# Fitting a minibinder to a helix-turn-helix protein

A methionine sits on one of the target's helices, with side chains from both helices of a 75-residue minibinder gathered around it. The target is a helix-turn-helix domain-containing protein from Phascolarctobacterium, possibly just one domain of it. All structures here are predicted, and every verdict on binding is computed from them, not measured.

The target sequence: MEIKDIIKQKRIEHGYTMKELAQMVGVSEATVSRWESGNLATMKHTKIMLLSNALGISPAALFDSAPEPPVQALKLTAQEKSMIKKYRQLNADGKLVIDNQIDFMLYKQEQSAEKEEQSLR

The starting binder: SSSSSTEEVRQALRLATAMLSSFMDIVAEQAAAEDADGGGSEASEEISRILMRMHRRLWDQRERALRRVREAEAQ

In silico complex, binder last:
Amino acid sequence: MEIKDIIKQKRIEHGYTMKELAQMVGVSEATVSRWESGNLATMKHTKIMLLSNALGISPAALFDSAPEPPVQALKLTAQEKSMIKKYRQLNADGKLVIDNQIDFMLYKQEQSAEKEEQSLR
Amino acid sequence: SSSSSTEEVRQALRLATAMLSSFMDIVAEQAAAEDADGGGSEASEEISRILMRMHRRLWDQRERALRRVREAEAQ
């Protein structure tokens, strides 16, 4: 099933008009019409996330992410080795919590760096 | 007392749902910022990759918690 068909099918299942879905995602009704016609090339990741949440589906259903390339061999400090040993002992839920916290900290760092760049302009 | 573990899985679902909801507020803020600025910077692209990874994990966590609640209530 193609992505355009998933979007339309799920919108109709929820009883949303194109206008209502557009309001939920923060786009124009014309943009939703283009997505349902298969014009998806310019859809930003933030819009994919908002759309999948509005439709009640996994973001993976709307976006195929390639697996990350393998990490090259790294020189690890003793602290890093200890952290990895602890991480490996976590179950899937625990690993998920740690991964999310790390990514949230990275997001905050990138957000702060972006604001500094803009203020220097 | 027999319902103690069922309440634990219900609490896990409530937490996962709240985390996903709070995360979606962050996504909406980022989307609005990108609409205002046009997006396309290297930092904005990295932010989007980070947020997409977080979204997938939080979604999967909430779905797993929901399944556990359904199983506990079905007995």
């Amino acid at each position: 099933m193609e992505i355009k068909d998933i979007i339309k099918q799920k919108r109709i299942e929820h009883g949303y008009t194109m206008k209502e879905l557009a309001q939920m995602v923060g786009v124009s009704e014309a943009t939703v019409s283009r997505w349902e016609s298969g014009n998806l090339a310019t859809m930003k990741h933030t819009k994919i996330m908002l759309l999948s949440n509005a439709l009640g589906i996994s973001p993976a259903a709307l976006f195929d992410s390639a697996p990350e390339p393998p990490v090259q061999a790294l020189k690890l400090t003793a602290q890093e080795k200890s952290m990895i040993k602890k991480y490996r002992q976590l179950n899937a839920d625990g690993k998920l919590v740690i991964d999310n916290q790390i990514d949230f900290m990275l997001y905050k760092q990138e957000q702060s760096a972006e604001k500094e760049e803009q203020s220097l302009r | 007392s027999s319902s103690s573990s069922t309440e634990e899985v219900r609490q896990a679902l409530r937490l996962a749902t709240a985390m996903l909801s709070s995360f979606m507020d962050i996504v909406a803020e980022q989307a609005a910022a990108e609409d205002a600025d046009g997006g396309g910077s290297e930092a904005s692209e990295e932010i989007s990759r980070i947020l997409m990874r977080m979204h997938r994990r939080l979604w999967d966590q909430r779905e797993r918690a929901l399944r556990r609640v359904r199983e506990a209530e079905a007995q």

The binder's first helix meets the target around Thr46, Met49 and Leu50. Its second lies across Met49 and along the target helix carrying Asp103, Tyr107 and Glu110. In each trial, a script mutates the parent sequence, meaning the best binder so far. Mutations always refer to the binder.

## 1. Is predicted binding lower or higher after Phe23Gln and Ile26Lys?

Much lower, and the variant cannot be placed reliably on the target. In the parent's first helix, Phe23 grazes the target's Met49 and Ile26 rests against its Tyr107. Polar and charged replacements probably suit these greasy neighbours poorly.

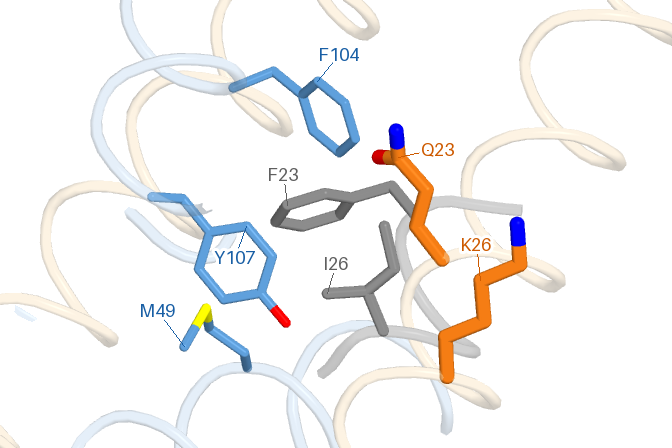
Phe23Gln and Ile26Lys laid onto the parent's pose, with old side chains gray, new ones orange, and target Met49, Phe104 and Tyr107 blue. Dashes in these pictures mark polar contacts in a single prediction; the text goes by what most predictions agree on, which may be fewer bonds.

## 2. True or false: the Glu34Leu, Met54Ala variant is predicted to bind about as well as its parent?

False; it does far worse, with no dependable pose. Leucine cannot make Glu34's hydrogen bond to the target's Thr46, and alanine offers little of the bulk that Met54 sets against target Asp103 and Phe104. Either loss could be responsible.

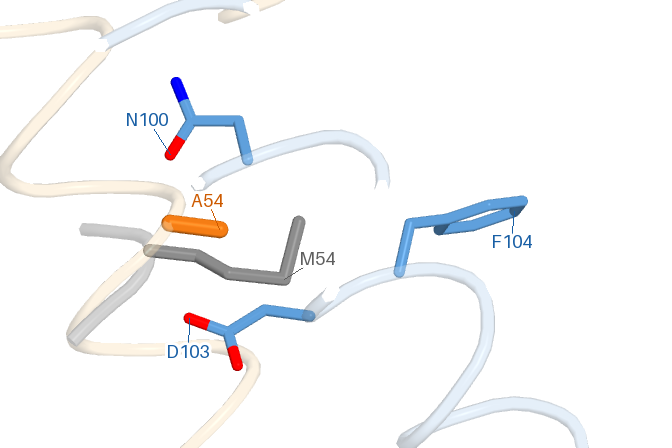
Met54Ala overlaid on the parent's pose, near target Asp103 and Phe104.

## 3. How do Glu34His and Trp59Phe affect the modelled bound state?

They destabilise it greatly, leaving its geometry uncertain. The parent's Trp59, in the second helix, covers the target from Gly56 to Pro59. A smaller ring may cover less, though the Glu34 bond to target Thr46 is also at stake.

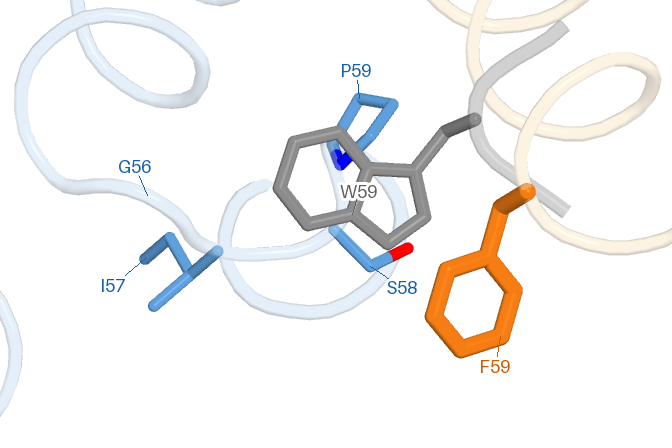
Trp59Phe overlaid on the parent's pose, beside target Gly56 through Pro59.

## 4. Stronger or weaker: which describes predicted binding with Gln30Leu, Ser48Arg and Leu58Phe?

Weaker by far, and no convincing complex emerges. In the parent, Gln30 meets target Thr46, Ser48 meets His45, and Leu58 brushes Asn100. A long arginine might crowd the target's His45, but there is no trustworthy structure to check.

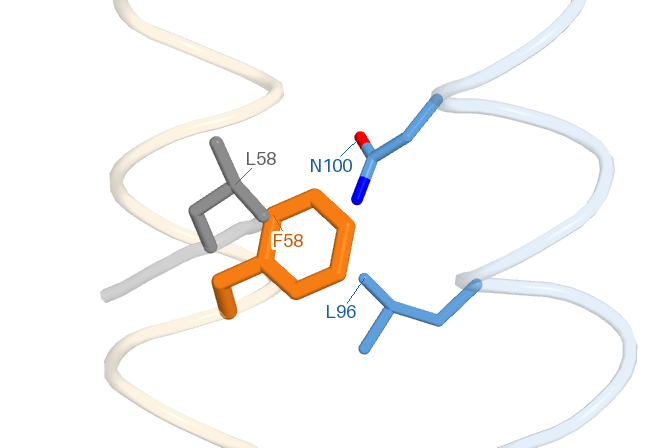
Leu58Phe overlaid on the parent's pose, near target Leu96 and Asn100.

## 5. Better, worse or a tie: what is the prediction for Ile26Phe with Asp35Ile?

Much worse, without a reliable docking position. Isoleucine cannot keep Asp35's salt bridge to the target's Lys47, and phenylalanine adds bulk beside its Tyr107. Their effects cannot be separated here.

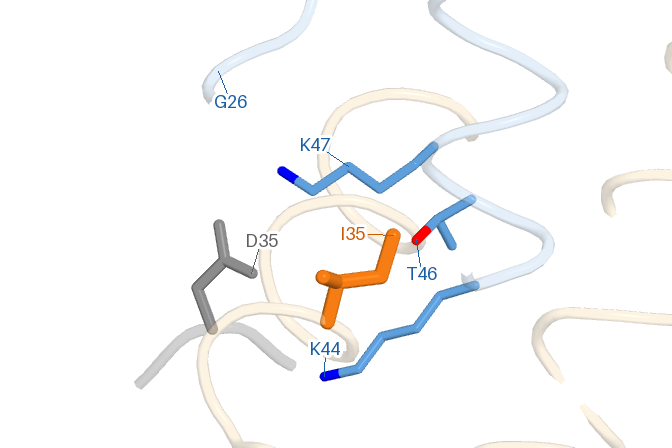
Asp35Ile overlaid on the parent's pose, near target Lys44, Thr46 and Lys47.

## 6. Is the Glu34Phe, Met54Phe, Arg57Ser variant worth pursuing for predicted binding?

No, it fares far worse and its placement is unresolved. The parent's Arg57 lies along target Leu96 and Asp99, hydrogen bonds to Asn100 and the Asp99 backbone, and pairs with Asp103. Serine has neither the reach nor the charge for that. The new rings also replace residues touching target Thr46 and Phe104, so the cause may be shared.

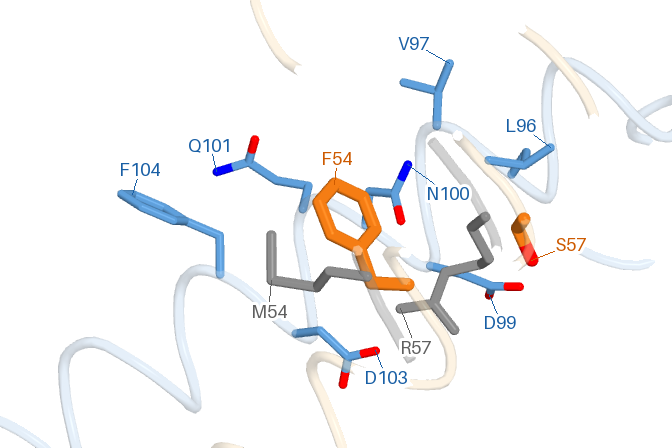
Arg57Ser and Met54Phe overlaid on the parent's pose, near target Asp99, Asn100, Asp103 and Phe104.

## 7. Do Ala43Ser and Leu58Phe lower or raise predicted binding?

Neither; it is essentially the same. Serine sits against target Glu114 as alanine did, and Phe58 makes fuller contact with target Asn100, while the binder's Ser41 loses its hydrogen bond to Glu114. Leu58Phe appears tolerable, which shifts suspicion in trial 4 toward the other mutations. The parent stays.

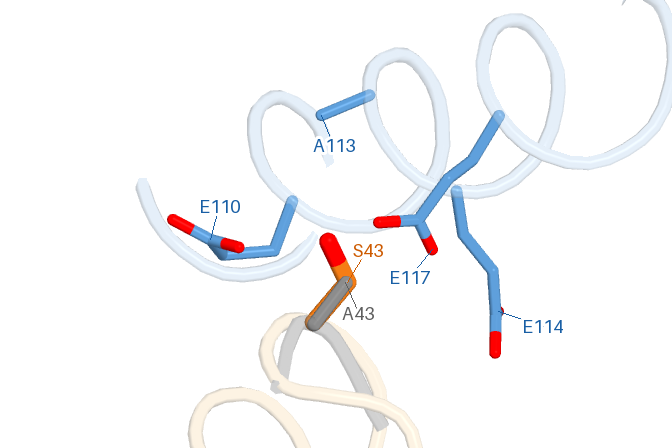
Ala43Ser beside target Glu110 and Glu114.

## 8. Is it true that Gln30Phe with Glu34Phe roughly matches the parent in predicted binding?

No; it falls far short, with no credible pose. Both original side chains contact the target's Thr46 from successive turns of the first helix. Large nonpolar rings seem a poor fit around this small polar residue.

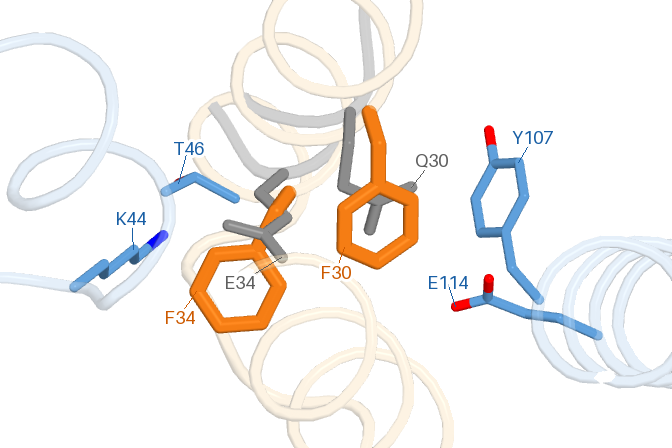
Gln30Phe and Glu34Phe overlaid on the parent's pose, near target Lys44 and Thr46.

## 9. What do Leu51Thr and Arg53Tyr do to the predicted complex?

They destabilise it. Leu51 spans the target's Met49 and Tyr107, whereas the shorter threonine reaches only Met49. Tyr53 trades a salt bridge to target Asp103 for contact with Pro69. Binder contacts with target Glu110 and Glu114 also fall away, suggesting that the start of the second helix loosens.

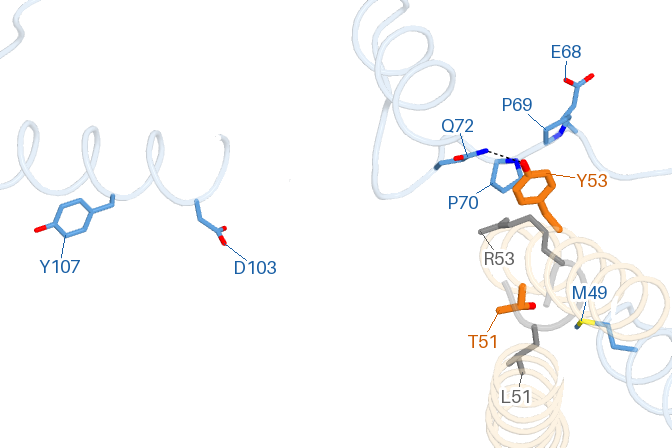
Leu51Thr and Arg53Tyr among target Met49, Pro69, Asp103 and Tyr107.

## 10. Do Ala28Arg, Glu46Arg and Gln61His make predicted binding stronger or weaker?

Stronger, and this becomes the parent sequence. Glu46 put a negative charge beside the target's Glu110, while Arg46 keeps the contact and forms a salt bridge. That is the likeliest explanation, though it is not isolated. Arg28 only skims target Leu50 and Asn53, and His61 touches target Leu96 as glutamine did.

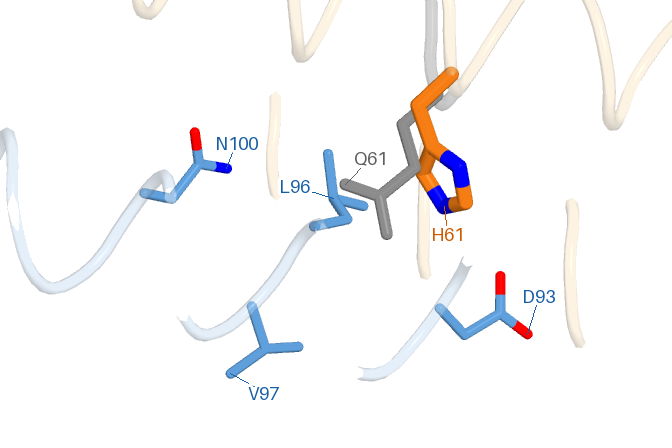
Gln61His near target Asp93 and Leu96.

## 11. Does Leu20Tyr with His55Phe come out better, worse or tied in the prediction?

Better, so both mutations are carried forward. Leu20 had no consistent partner, but the longer tyrosine leans on target Asn53 and hydrogen bonds to it. Phe55 keeps histidine's contacts with target Met49 and Pro59 and adds Ser52. A nonpolar ring plausibly suits this largely greasy patch, although either mutation could supply the gain.

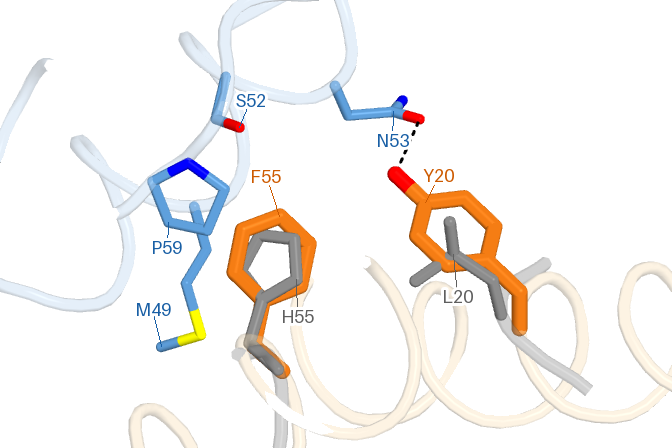
Leu20Tyr and His55Phe beside target Met49, Ser52, Asn53 and Pro59.

## 12. Does predicted binding justify pursuing Gly38Ala, Ser48Asp and Trp59Leu?

No, it is worse. Of the target stretch from Gly56 to Pro59, leucine retains only the proline, supporting the idea that this spot needs a broad ring. In the binder's loop, Ala38 also loses glycine's backbone hydrogen bond to target Lys44. Asp48 preserves serine's bond to target His45, making it a less obvious cause.

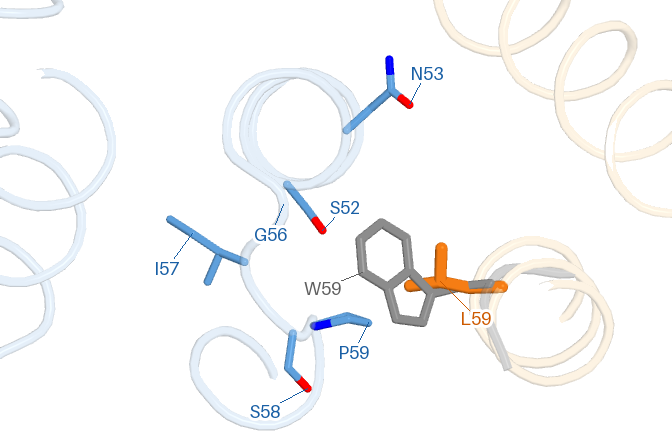
Trp59Leu beside target Gly56 through Pro59.

## 13. Where does predicted binding go with Gln30Ile and Arg57His, lower or higher?

Lower. His57 stays on target Leu96 and bonds to Asp93, but gives up arginine's links to Asp99, Asn100 and Asp103. Ile30 keeps only a faint contact with target Thr46, and the binder's Ile26 leaves target Phe104 and Tyr107. The binder appears to shift, perhaps because histidine lacks arginine's length and dependable charge.

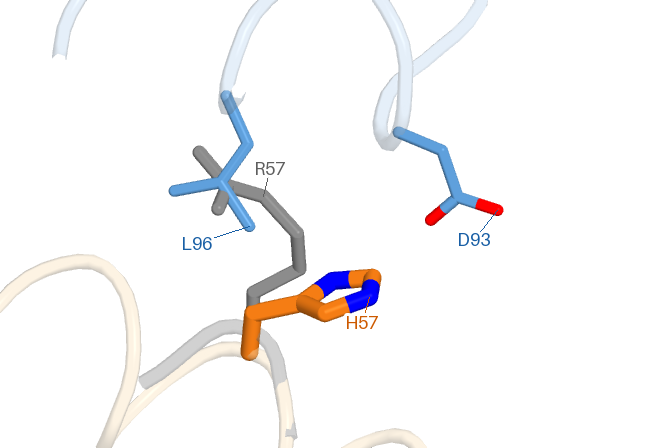
Arg57His near target Asp93 and Leu96, with the old binder laid onto the new pose.

## 14. True or false: Leu15Ser, Ala33Val and Asp37Thr leave predicted binding about level?

True, and the parent is kept. Position 15 has no regular partner either way, and Val33 just grazes target Glu114. Thr37 removes a negative charge near that glutamate and touches target Gln118. Relieving repulsion sounds helpful, but this combination shows no net benefit.

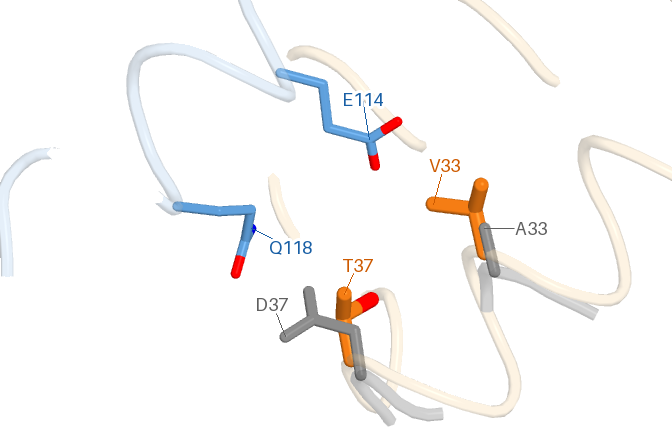
Ala33Val and Asp37Thr near target Glu114 and Gln118.

## 15. What is the impact of Leu51Ile, Met52Gln and Phe55His on the modelled complex?

It is greatly destabilised. All three positions touch the target's Met49. Ile51 keeps leucine's partners, but Gln52 loses target Ile48 while gaining a hydrogen bond to His45, and His55 loses target Ser52. The binder's Tyr20 also drops its bond to target Asn53. Making the methionine's surroundings more polar probably costs more than the new bond returns.

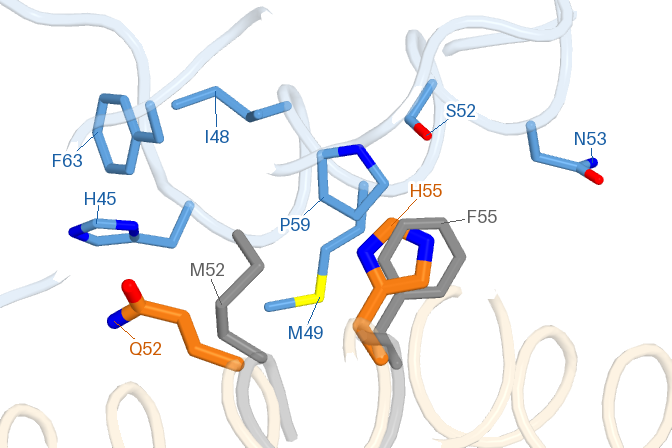
Met52Gln and Phe55His around target His45, Ile48, Met49 and Ser52.

## 16. Is the Glu34Arg, Leu51Tyr, Arg56Ser variant predicted to be a stronger or weaker binder?

Much weaker, despite new salt bridges. Arg34 abandons target Thr46 to pair with Glu114. Ser56 loses arginine's hydrogen bonds to target Ser65 and the Phe63 backbone, and hardly reaches Pro59. Tyr51 still meets target Met49 and Tyr107, but its bulk may explain why the binder's Ile26 parts from target Phe104 and Tyr107.

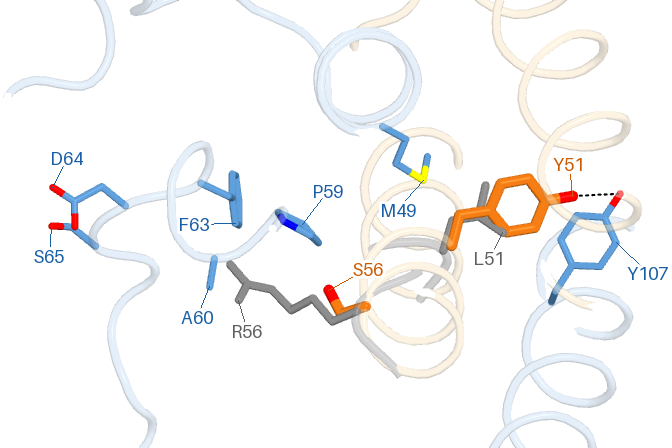
Leu51Tyr and Arg56Ser among target Met49, Pro59, Phe63, Ser65 and Tyr107.

## 17. Would you call predicted binding with Asp35Asn and Leu58Phe better, worse or a tie?

A tie, so neither is adopted. Asn35 replaces the salt bridge to target Lys47 with hydrogen bonds to that lysine and the target's Gly26 backbone. Phe58 rests on target Asn100, as leucine does. Set beside trial 5, this suggests that position 35 may need polarity more than charge.

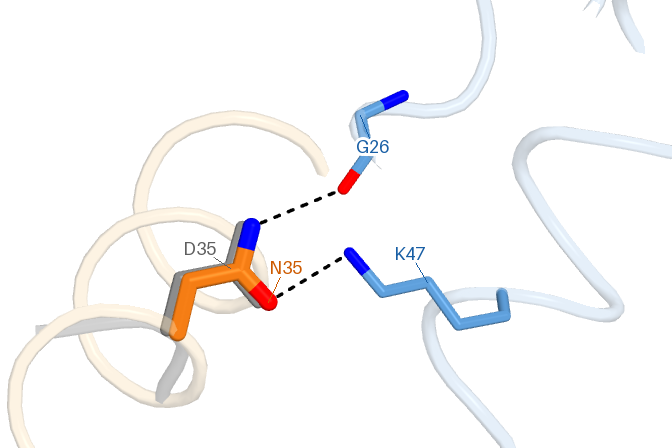
Asp35Asn beside target Gly26 and Lys47.

## 18. Are Asp37Thr and Glu42Pro worth taking further for predicted binding?

Not for binding, which is about unchanged. Neither new residue holds a lasting target contact, and proline is often tolerated near a helix's start, as here. Removing the charge near target Glu114 again brings no net gain. The binder's Arg57 loses its bond to target Asn100 without evident cost.

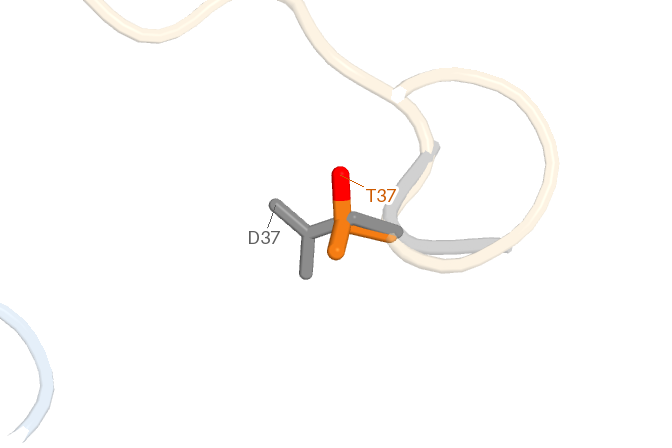
Asp37Thr, with no target residue close enough to draw.

## 19. After Ile50Val, Leu51Ile and His61Gln, is predicted binding lower or higher?

Lower. The shorter Val50 keeps target Asp103 and Tyr107 but no longer reaches Leu106. Ile51 still touches target Met49 and Tyr107, and Gln61 still touches Leu96. Looser packing in the middle of the second helix is a plausible cause, though these modest changes cannot be weighed separately.

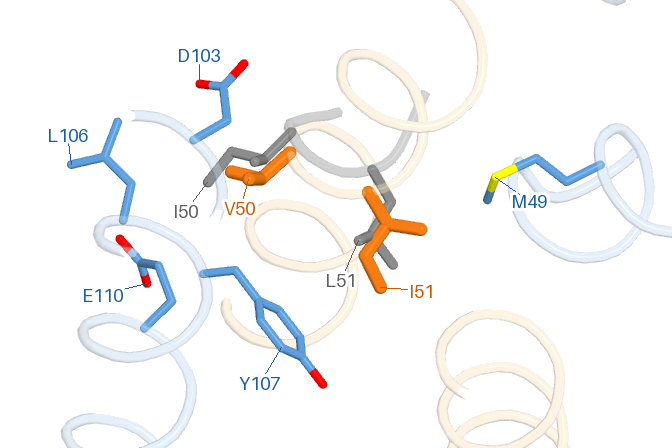
Ile50Val and Leu51Ile among target Met49, Asp103, Leu106 and Tyr107.

## What this target wants from a binder

The best design comes from trial 11 and carries Leu20Tyr, Ala28Arg, Glu46Arg, His55Phe and Gln61His. It is predicted to bind far better than the start, with a confidently modelled interface.

Its sequence: SSSSSTEEVRQALRLATAMYSSFMDIVREQAAAEDADGGGSEASERISRILMRMFRRLWDHRERALRRVREAEAQ

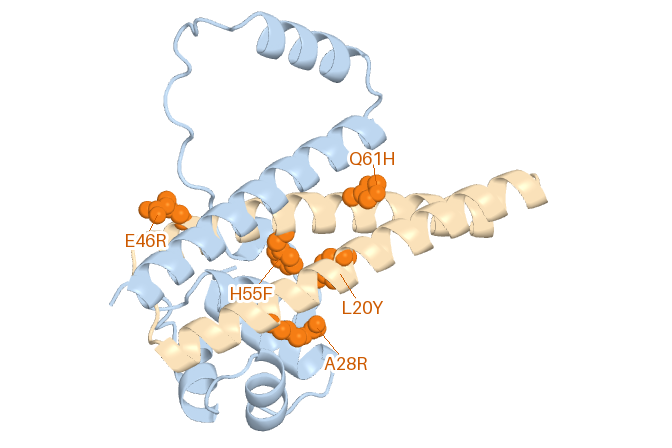
The final complex, with the target pale blue, the binder pale orange and side chains that differ from the start as orange spheres.

Because mutations arrive in groups, the lessons for single positions are inferences. The predictions favor a nonpolar centre, with the binder's Leu51, Met52 and Phe55 around target Met49, and its Ile26, Ile50 and Met54 against the helix bearing Phe104 and Tyr107. Shape seems to matter too, since every variant replacing Leu51 does worse. Alongside, they favor large aromatics: Trp59 over the target's Gly56 to Pro59, and Tyr20 reaching its Asn53.

Along the target's acidic helix, the predictions favor arginines, with binder position 46 facing Glu110 and positions 53 and 57 facing Asp103. The binder's Arg56 reaches a separate target loop at Phe63 and Ser65. Near target Thr46 and Lys47, they favor keeping Gln30, Glu34 and a polar residue at 35.

The changes to avoid are making the centre polar, shrinking Trp59 or the contacting arginines, and putting greasy side chains at binder positions 30, 34 and 35. Positions 15, 33, 37, 42, 43 and 58 accept the substitutions in the tied variants, but show no predicted gain from them.